# Reading a nanobody interface, one change at a time

## The target and its site

The target is a DUF6894 domain-containing protein from Bradyrhizobium, possibly one domain of a longer chain. The binder is a nanobody, a single antibody domain that reaches its target mainly through three loops, CDR1, CDR2 and CDR3. Structures and outcomes alike are computed: each result is a predicted shift in binding, and nothing here has been measured.

Target sequence: MGRYFFDVIADGELTTDEEGMILPDMASVRREVSLSLADLARDTVRREGCPRLAISVRNEDGPICEAVFQWGLETKH

Starting binder sequence: QVQLQESGGGLVQAGGSLRLSCAASGSVSSLHRSGWYRQAPGKQREFVAISIGNYTLEAGSVKGRFTISRDNAKNTVYLQMNSLEPEDTAVYYCNVIQGGERYWGQGTQVTVSA

The predicted pose of the binder on its target:
Amino acid sequence: MGRYFFDVIADGELTTDEEGMILPDMASVRREVSLSLADLARDTVRREGCPRLAISVRNEDGPICEAVFQWGLETKH
Amino acid sequence: QVQLQESGGGLVQAGGSLRLSCAASGSVSSLHRSGWYRQAPGKQREFVAISIGNYTLEAGSVKGRFTISRDNAKNTVYLQMNSLEPEDTAVYYCNVIQGGERYWGQGTQVTVSA
């Protein structure tokens, strides 16, 4: 059990998570961040541009992991 | 186990406003990852708004008109809907992710008349 914070980086802007959430283990943390990033990525892909999206996870002691999504579309001739 | 119940839907004239509520019960520890989705007849469920901690994002089709928020003391997520258009007519679903598990409500109907 621990408190984990999910900071979102989108369009070069950081939104710091000040509340956090209680999760039982790192497996649940990985699932939580992965599902959240996947939802953002899916919905963002329908917008113009292809921003880099990241969710940085930290606990009280500091950074733990970061989930990143970035894609591009390149037209070939 | 998290149970979600939406309310606040109904019939409203174009240009009107509604506020949807999504009350969470059961083993709720956080509404930290919440969202709203909608589905019109014959269409796929589409994203409306999402919240991850302090971060929020609204779909382009509703930007500037809809705002997601929450009240942790009440275990409730809100969707404030302003300047409603007939194209906003749909069943609205709230969604929560907690502990790597996804939970859905049963939905509330919003109907916007011209």
């Amino acid at each position: 059990m621990g408190r984990y914070f999910f900071d979102v980086i989108a369009d070069g802007e950081l939104t710091t998570d000040e509340e956090g959430m209680i999760l039982p283990d790192m497996a649940s943390v990985r699932r939580e961040v992965s599902l959240s990033l996947a939802d953002l990525a899916r919905d963002t892909v329908r917008r113009e541009g292809c921003p880099r999206l990241a969710i940085s996870v930290r606990n009280e002691d500091g950074p733990i992991c970061e989930a990143v999504f970035q894609w591009g579309l390149e037209t070939k001739h | 186990q998290v149970q979600l119940q939406e309310s606040g839907g109904g019939l409203v004239q174009a240009g009107g406003s509604l506020r949807l509520s999504c009350a969470a019960s059961g083993s709720v520890s956080s509404l930290h990852r919440s969202g709203w989705y909608r589905q019109a007849p014959g269409k796929q469920r589409e994203f409306v708004a999402i919240s991850i901690g302090n971060y929020t994002l609204e779909a382009g089709s509703v930007k500037g008109r809809f705002t997601i928020s929450r009240d942790n003391a009440k275990n409730t997520v809100y969707l404030q809907m302003n300047s409603l258009e007939p194209e906003d007519t749909a069943v609205y679903y709230c969604n929560v992710i907690q502990g790597g598990e996804r939970y859905w409500g049963q939905g509330t109907q919003v109907t916007v008349s011209a």

Numbers run sequentially along each chain as shown, not by an antibody scheme.

The target's site has two characters. A helix offers acidic and polar residues (E32, S36, D39) beside greasy L35 and L40. Next to it, strands offer greasy F6, V8, A10 and M21, with acidic D17 and E19 in nearby loops. In the starting model, the binder's CDR2 covers V8 and L40, its CDR1 spans the strands and the helix, and its CDR3 lies along the helix. Each round tests a change on the current lead.

## CDR2 over the greasy patch

Round 1 tries Y55→L. The binder's Y55, in CDR2, rests its ring against the target's V8, A10, T15 and L40. In short, what is the expected effect of Y55→L on binding?

Result: Expected to diminish binding, by a large margin. The starting design remains the current lead. L55 still meets V8 and T15 but loses A10 and L40. Leucine is greasy too, so the likely shortfall is the reach of the aromatic ring.

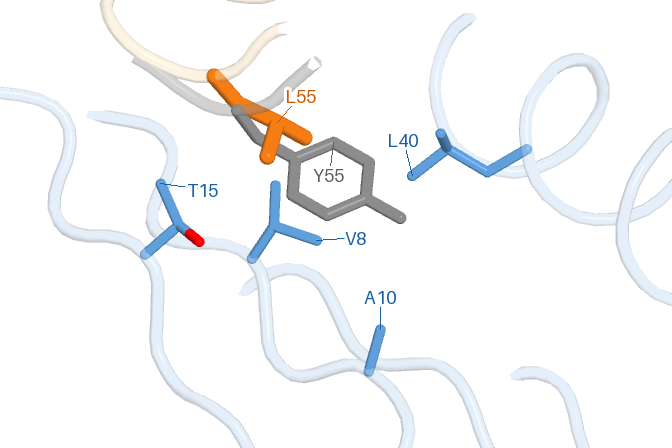
Y55→L beside the target's V8, A10, T15 and L40, with the old side chain gray, the new one orange and the target's residues blue. These views use one predicted model apiece and draw its polar contacts as dashes; a bond that most other predictions lack is treated as absent in the text.

## CDR1 and CDR3 along the helix

Round 2 tries R33→N + G99→A. R33, in CDR1, forms a salt bridge with the target's D39. G99, in CDR3, gives a backbone hydrogen bond to E32. Would the pair strengthen how the binder grips the target?

Result: Yes, it is predicted to strengthen binding, and both changes are carried forward. N33 gives up the salt bridge and hydrogen-bonds to E32 and S36, while A99 keeps its backbone bond. A short polar side chain plausibly suits this polar stretch of helix, but the changes came together, so neither can claim the gain.

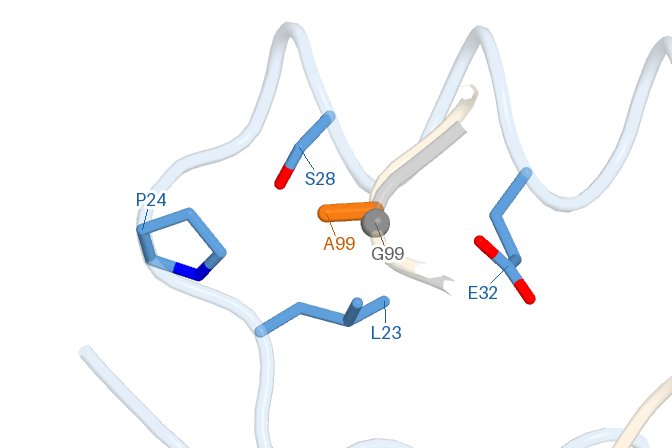
G99→A in CDR3, near the target's L23, P24, S28 and E32.

Round 3 tries S30→N. S30, in CDR1, touches the target's M21. Is the S30→N variant a stronger or weaker binder than the current lead?

Result: Neither; it is predicted to be about on par, and the current lead stays. N30 keeps M21 and adds a side-chain hydrogen bond to the backbone of G20. The contacts don't show why that extra bond brings no gain.

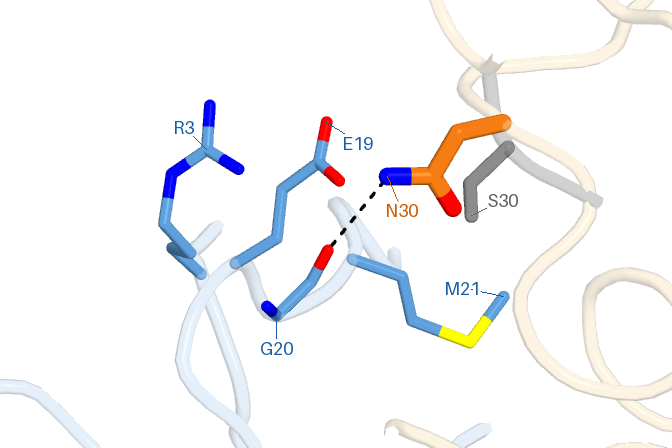
S30→N in CDR1, near the target's R3, E19, G20 and M21.

Round 4 tries H32→W. H32, in the middle of CDR1, hydrogen-bonds to the target's D17 and to the backbone of G20, and sits against D17, E19, G20 and M21. What effect should H32→W have on binding?

Result: Expected to diminish binding, by a large margin, so H32 stays. W32 keeps the D17 bond and spreads over F6, M21, E32 and S36. Meanwhile S29 loses its bond to the backbone of I22, and N33 swaps E32 for D39. The large ring probably disturbs its neighbors more than its own contacts repay.

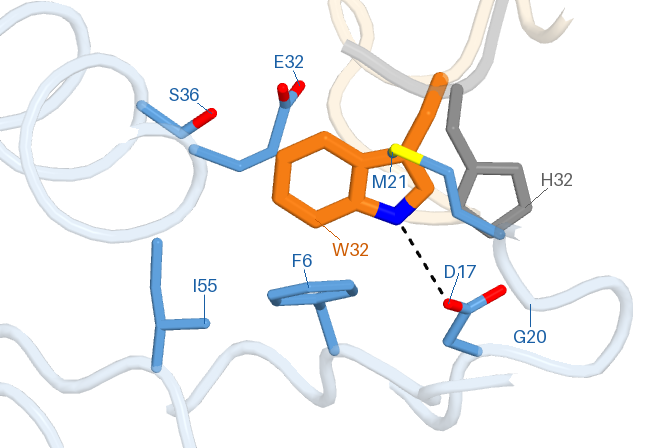
H32→W in CDR1, among the target's F6, D17, G20, M21, E32, S36 and I55.

Round 5 tries G100→W. G100, in CDR3, has no side chain to offer, but its backbone hydrogen-bonds to the target's E32. Would G100→W tighten the grip?

Result: No, it is predicted to weaken the grip severely, and G100 stays. W100 lies against R31 and L35, but the backbone bond to E32 is gone. A likely reason is that so bulky a side chain cannot fit while the loop stays close to the helix.

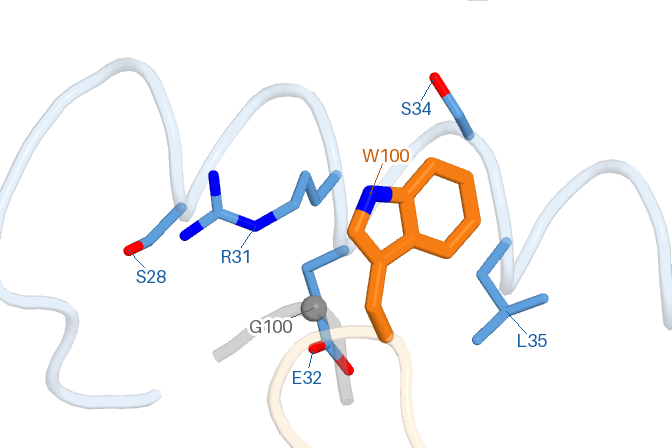
G100→W in CDR3, near the target's S28, R31, E32, S34 and L35.

Round 6 returns to position 32 with H32→N. The histidine's contacts are those of round 4: D17, E19, G20 and M21. Is the H32→N variant stronger or weaker than the current lead?

Result: Stronger, by prediction, and N32 is carried forward. It leaves D17, E19 and G20, touches F6 and M21, and hydrogen-bonds to E32 and S36. N33 now bonds to D39 instead of E32. A compact polar side chain plausibly fits between greasy strand and polar helix, where tryptophan was too large.

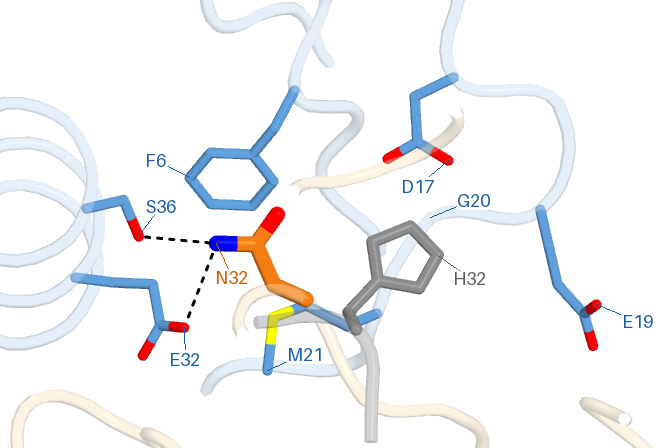
H32→N in CDR1, with the target's F6, D17, E19, G20, M21, E32 and S36.

## CDR2 between strand and helix

Round 7 tries S29→R + Y55→Q. S29, in CDR1, touches the target's I22; Y55 still covers V8, A10, T15 and L40. What is the expected effect of the pair on binding?

Result: Expected to diminish binding, by a large margin; neither change is kept. The model doesn't settle on a reliable placement, so there are no new contacts to read. Losing the aromatic ring at 55 may contribute, but this round can't separate the two changes.

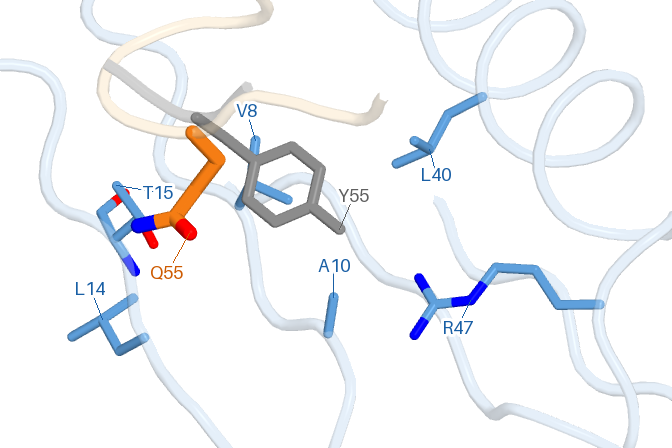
Y55→Q, with the variant laid onto the earlier design's pose, near the target's V8, A10, L14, T15, L40 and R47.

Round 8 tries G53→Y. G53, in CDR2, only grazes the target's F6 and D17. Would G53→Y strengthen how the binder holds the target?

Result: No, it is predicted to weaken the grip, and G53 stays. Y53 gains plenty: it meets F6, V8, D17, E32, S36 and I55, with hydrogen bonds to E32 and S36. But N32 loses F6, M21 and its bond to E32. The tyrosine seems to take over space that N32 was using well.

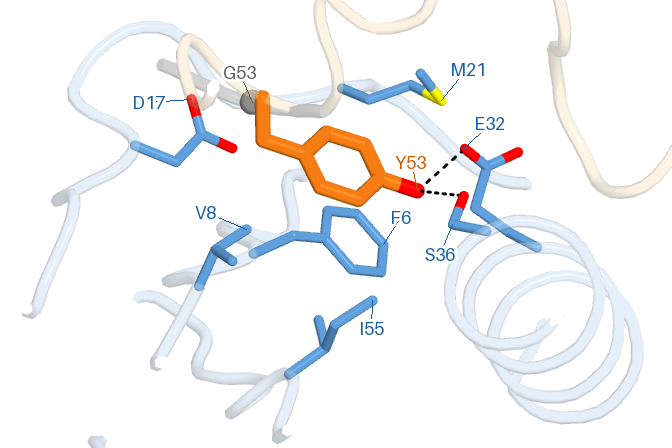
G53→Y in CDR2, among the target's F6, V8, D17, M21, E32, S36 and I55.

Round 9 tries Y55→T, again replacing the tyrosine that covers the target's V8, A10, T15 and L40. Is the Y55→T variant a stronger or weaker binder than the current lead?

Result: Much weaker, by prediction, and Y55 stays. No dependable pose emerges, so its contacts can't be compared. Threonine is small and has no ring, which probably leaves the greasy patch poorly covered.

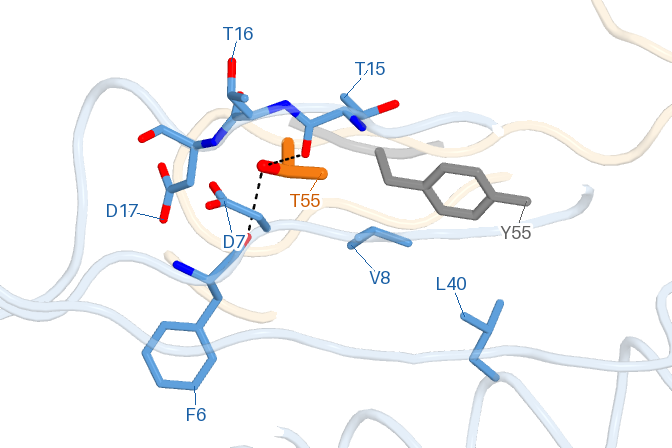
Y55→T in CDR2, near the target's F6, D7, V8, T15, T16, D17 and L40.

## The CDR3 tip and the CDR2 edge

Round 10 tries A99→I. A99, in CDR3, contributes a backbone hydrogen bond to the target's E32. What should A99→I do to binding?

Result: Expected to diminish binding, by a large margin, so A99 stays. I99 keeps the backbone bond and adds contact with P24, yet N32 loses F6 and its bonds to E32 and S36. The extra bulk may shift the binder slightly, at CDR1's expense.

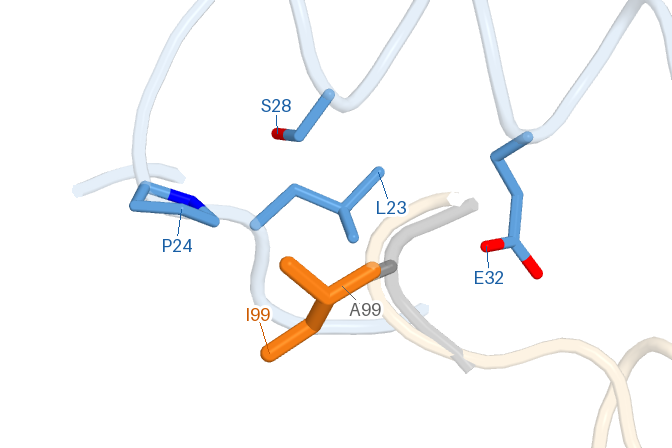
A99→I in CDR3, near the target's L23, P24, S28 and E32.

Round 11 tries I50→K. I50, in CDR2, rests against the target's D39. Would a positive charge here, facing an acidic residue, improve the grip?

Result: No, the grip is predicted to weaken, and I50 stays. K50 does form a salt bridge with D39, but N32 again loses F6, E32 and S36, picking up D17 instead. D39 already pairs with the binder's R102, so a second positive charge may add little.

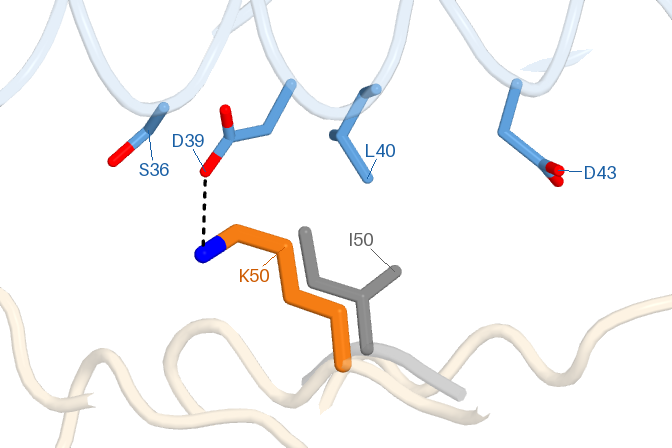
I50→K in CDR2, near the target's S36, D39, L40 and D43.

Round 12 tries I50→G, which removes the side chain resting on the target's D39. Is the I50→G variant stronger or weaker than the current lead?

Result: Weaker, by prediction, and I50 stays. G50 has no steady contact with the target, and N32 loses the same three partners. With lysine and glycine both falling short, isoleucine's greasy bulk appears to be worth keeping.

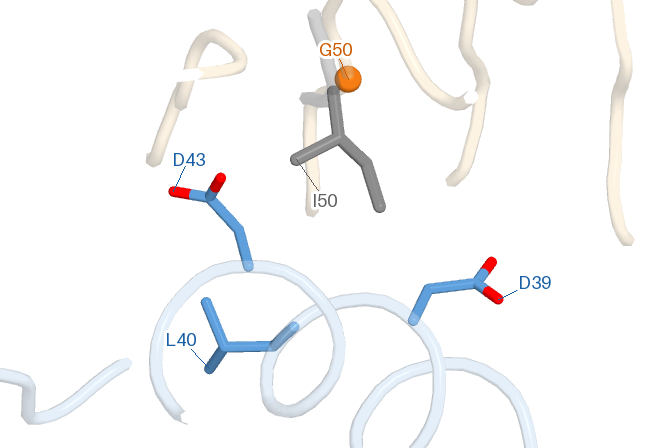
I50→G in CDR2, near the target's D39, L40 and D43.

## Around the rim of the site

Round 13 tries S29→R alone. S29, in CDR1, touches the target's I22. What is the expected effect of S29→R on binding?

Result: Expected to diminish binding, so S29 stays. R29 still touches I22, while N32 loses F6, E32 and S36. A long charged side chain probably gains little beside a greasy residue.

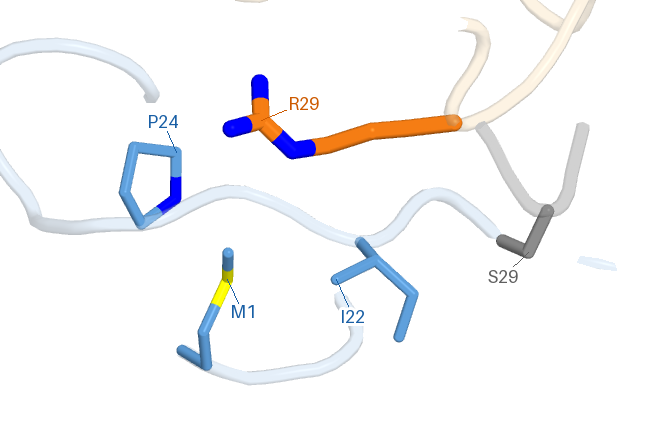
S29→R in CDR1, with the old binder laid onto the new pose, near the target's M1, I22 and P24.

Round 14 tries Y55→R, once more replacing the ring over the target's V8, A10, T15 and L40. Would Y55→R strengthen the hold?

Result: No, it is predicted to weaken binding greatly, and Y55 stays. The modelled placement is too uncertain to yield contacts. A charge is likely to be a poor match for a largely greasy patch.

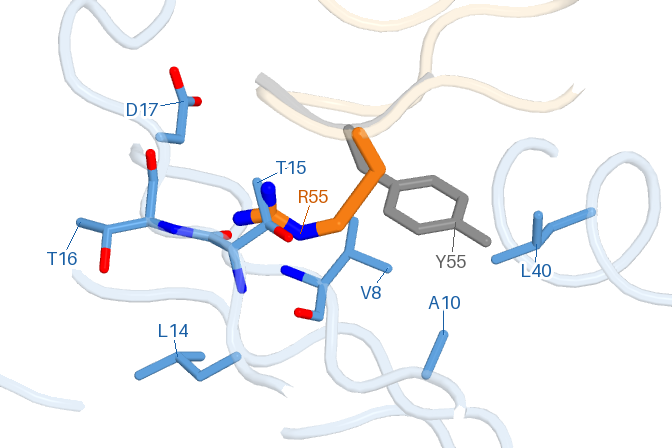
Y55→R, with the variant laid onto the earlier design's pose, near the target's V8, A10, L14, T15, T16, D17 and L40.

Round 15 tries G100→D + R102→K, both in CDR3. G100 gives its backbone bond to the target's E32, and R102 forms a salt bridge with D39. Is this variant stronger or weaker than the current lead?

Result: Much weaker, by prediction, and neither change is kept. K102 holds the salt bridge, and D100 gains one with R31, but the backbone bond from position 100 to E32 is lost, as it was with tryptophan. That loss is a plausible cause, though the two changes are not separated.

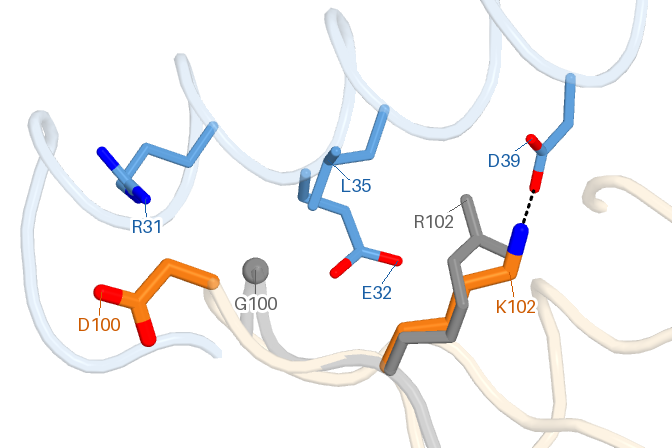
G100→D + R102→K in CDR3, near the target's R31, E32, L35 and D39.

Round 16 tries S30→N again, now with N32 as its neighbor. S30 hydrogen-bonds to the backbone of the target's G20. What is the expected effect of S30→N this time?

Result: Expected to enhance binding, and N30 is carried forward. It keeps the G20 bond and adds contact with M21, though N32 loses its bond to S36. Asparagine's longer side chain may explain the added contact; the different neighbor at 32 may be why the same change was neutral before.

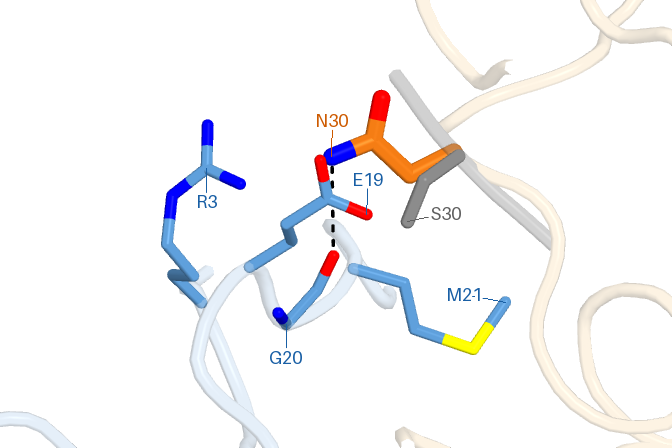
S30→N in CDR1, near the target's R3, E19, G20 and M21.

## The finished interface

The best design overall is the one from round 16. It carries S30→N, H32→N, R33→N and G99→A, and is predicted to bind far better than the starting design.

Final binder sequence: QVQLQESGGGLVQAGGSLRLSCAASGSVSNLNNSGWYRQAPGKQREFVAISIGNYTLEAGSVKGRFTISRDNAKNTVYLQMNSLEPEDTAVYYCNVIQAGERYWGQGTQVTVSA

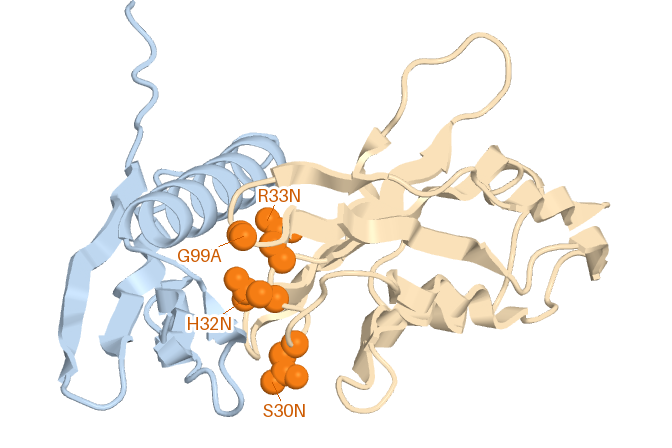
The whole final complex, with the target pale blue, the binder pale orange and the side chains that differ from the start shown as orange spheres.

## What this target wants from a binder

The predictions favor an aromatic ring at binder position 55, over the target's V8, A10, T15 and L40. Leucine, threonine and arginine all fare much worse there, as does glutamine, though only alongside a second change. Position 50 favors a greasy side chain over lysine or glycine.

In CDR1, the predictions favor short polar side chains facing the target's strand edge and helix. Asparagine does well at 32, where tryptophan does badly. At 30 its benefit depends on the rest of the design. At 33 it arrived with G99→A, so its own share is unknown. Serine beats arginine at 29.

In CDR3, small residues at 99 and 100 let the backbone stay bonded to the target's E32. Isoleucine at 99 and tryptophan at 100 are both predicted to cost a great deal. A positive charge at 102 pairs with D39; lysine keeps that pairing, but was never tested alone.

What to avoid is bulk where the loops run close, including at 53, and charge over the greasy patch. New contacts are no guarantee: several weaker variants gained some while neighboring residues lost theirs.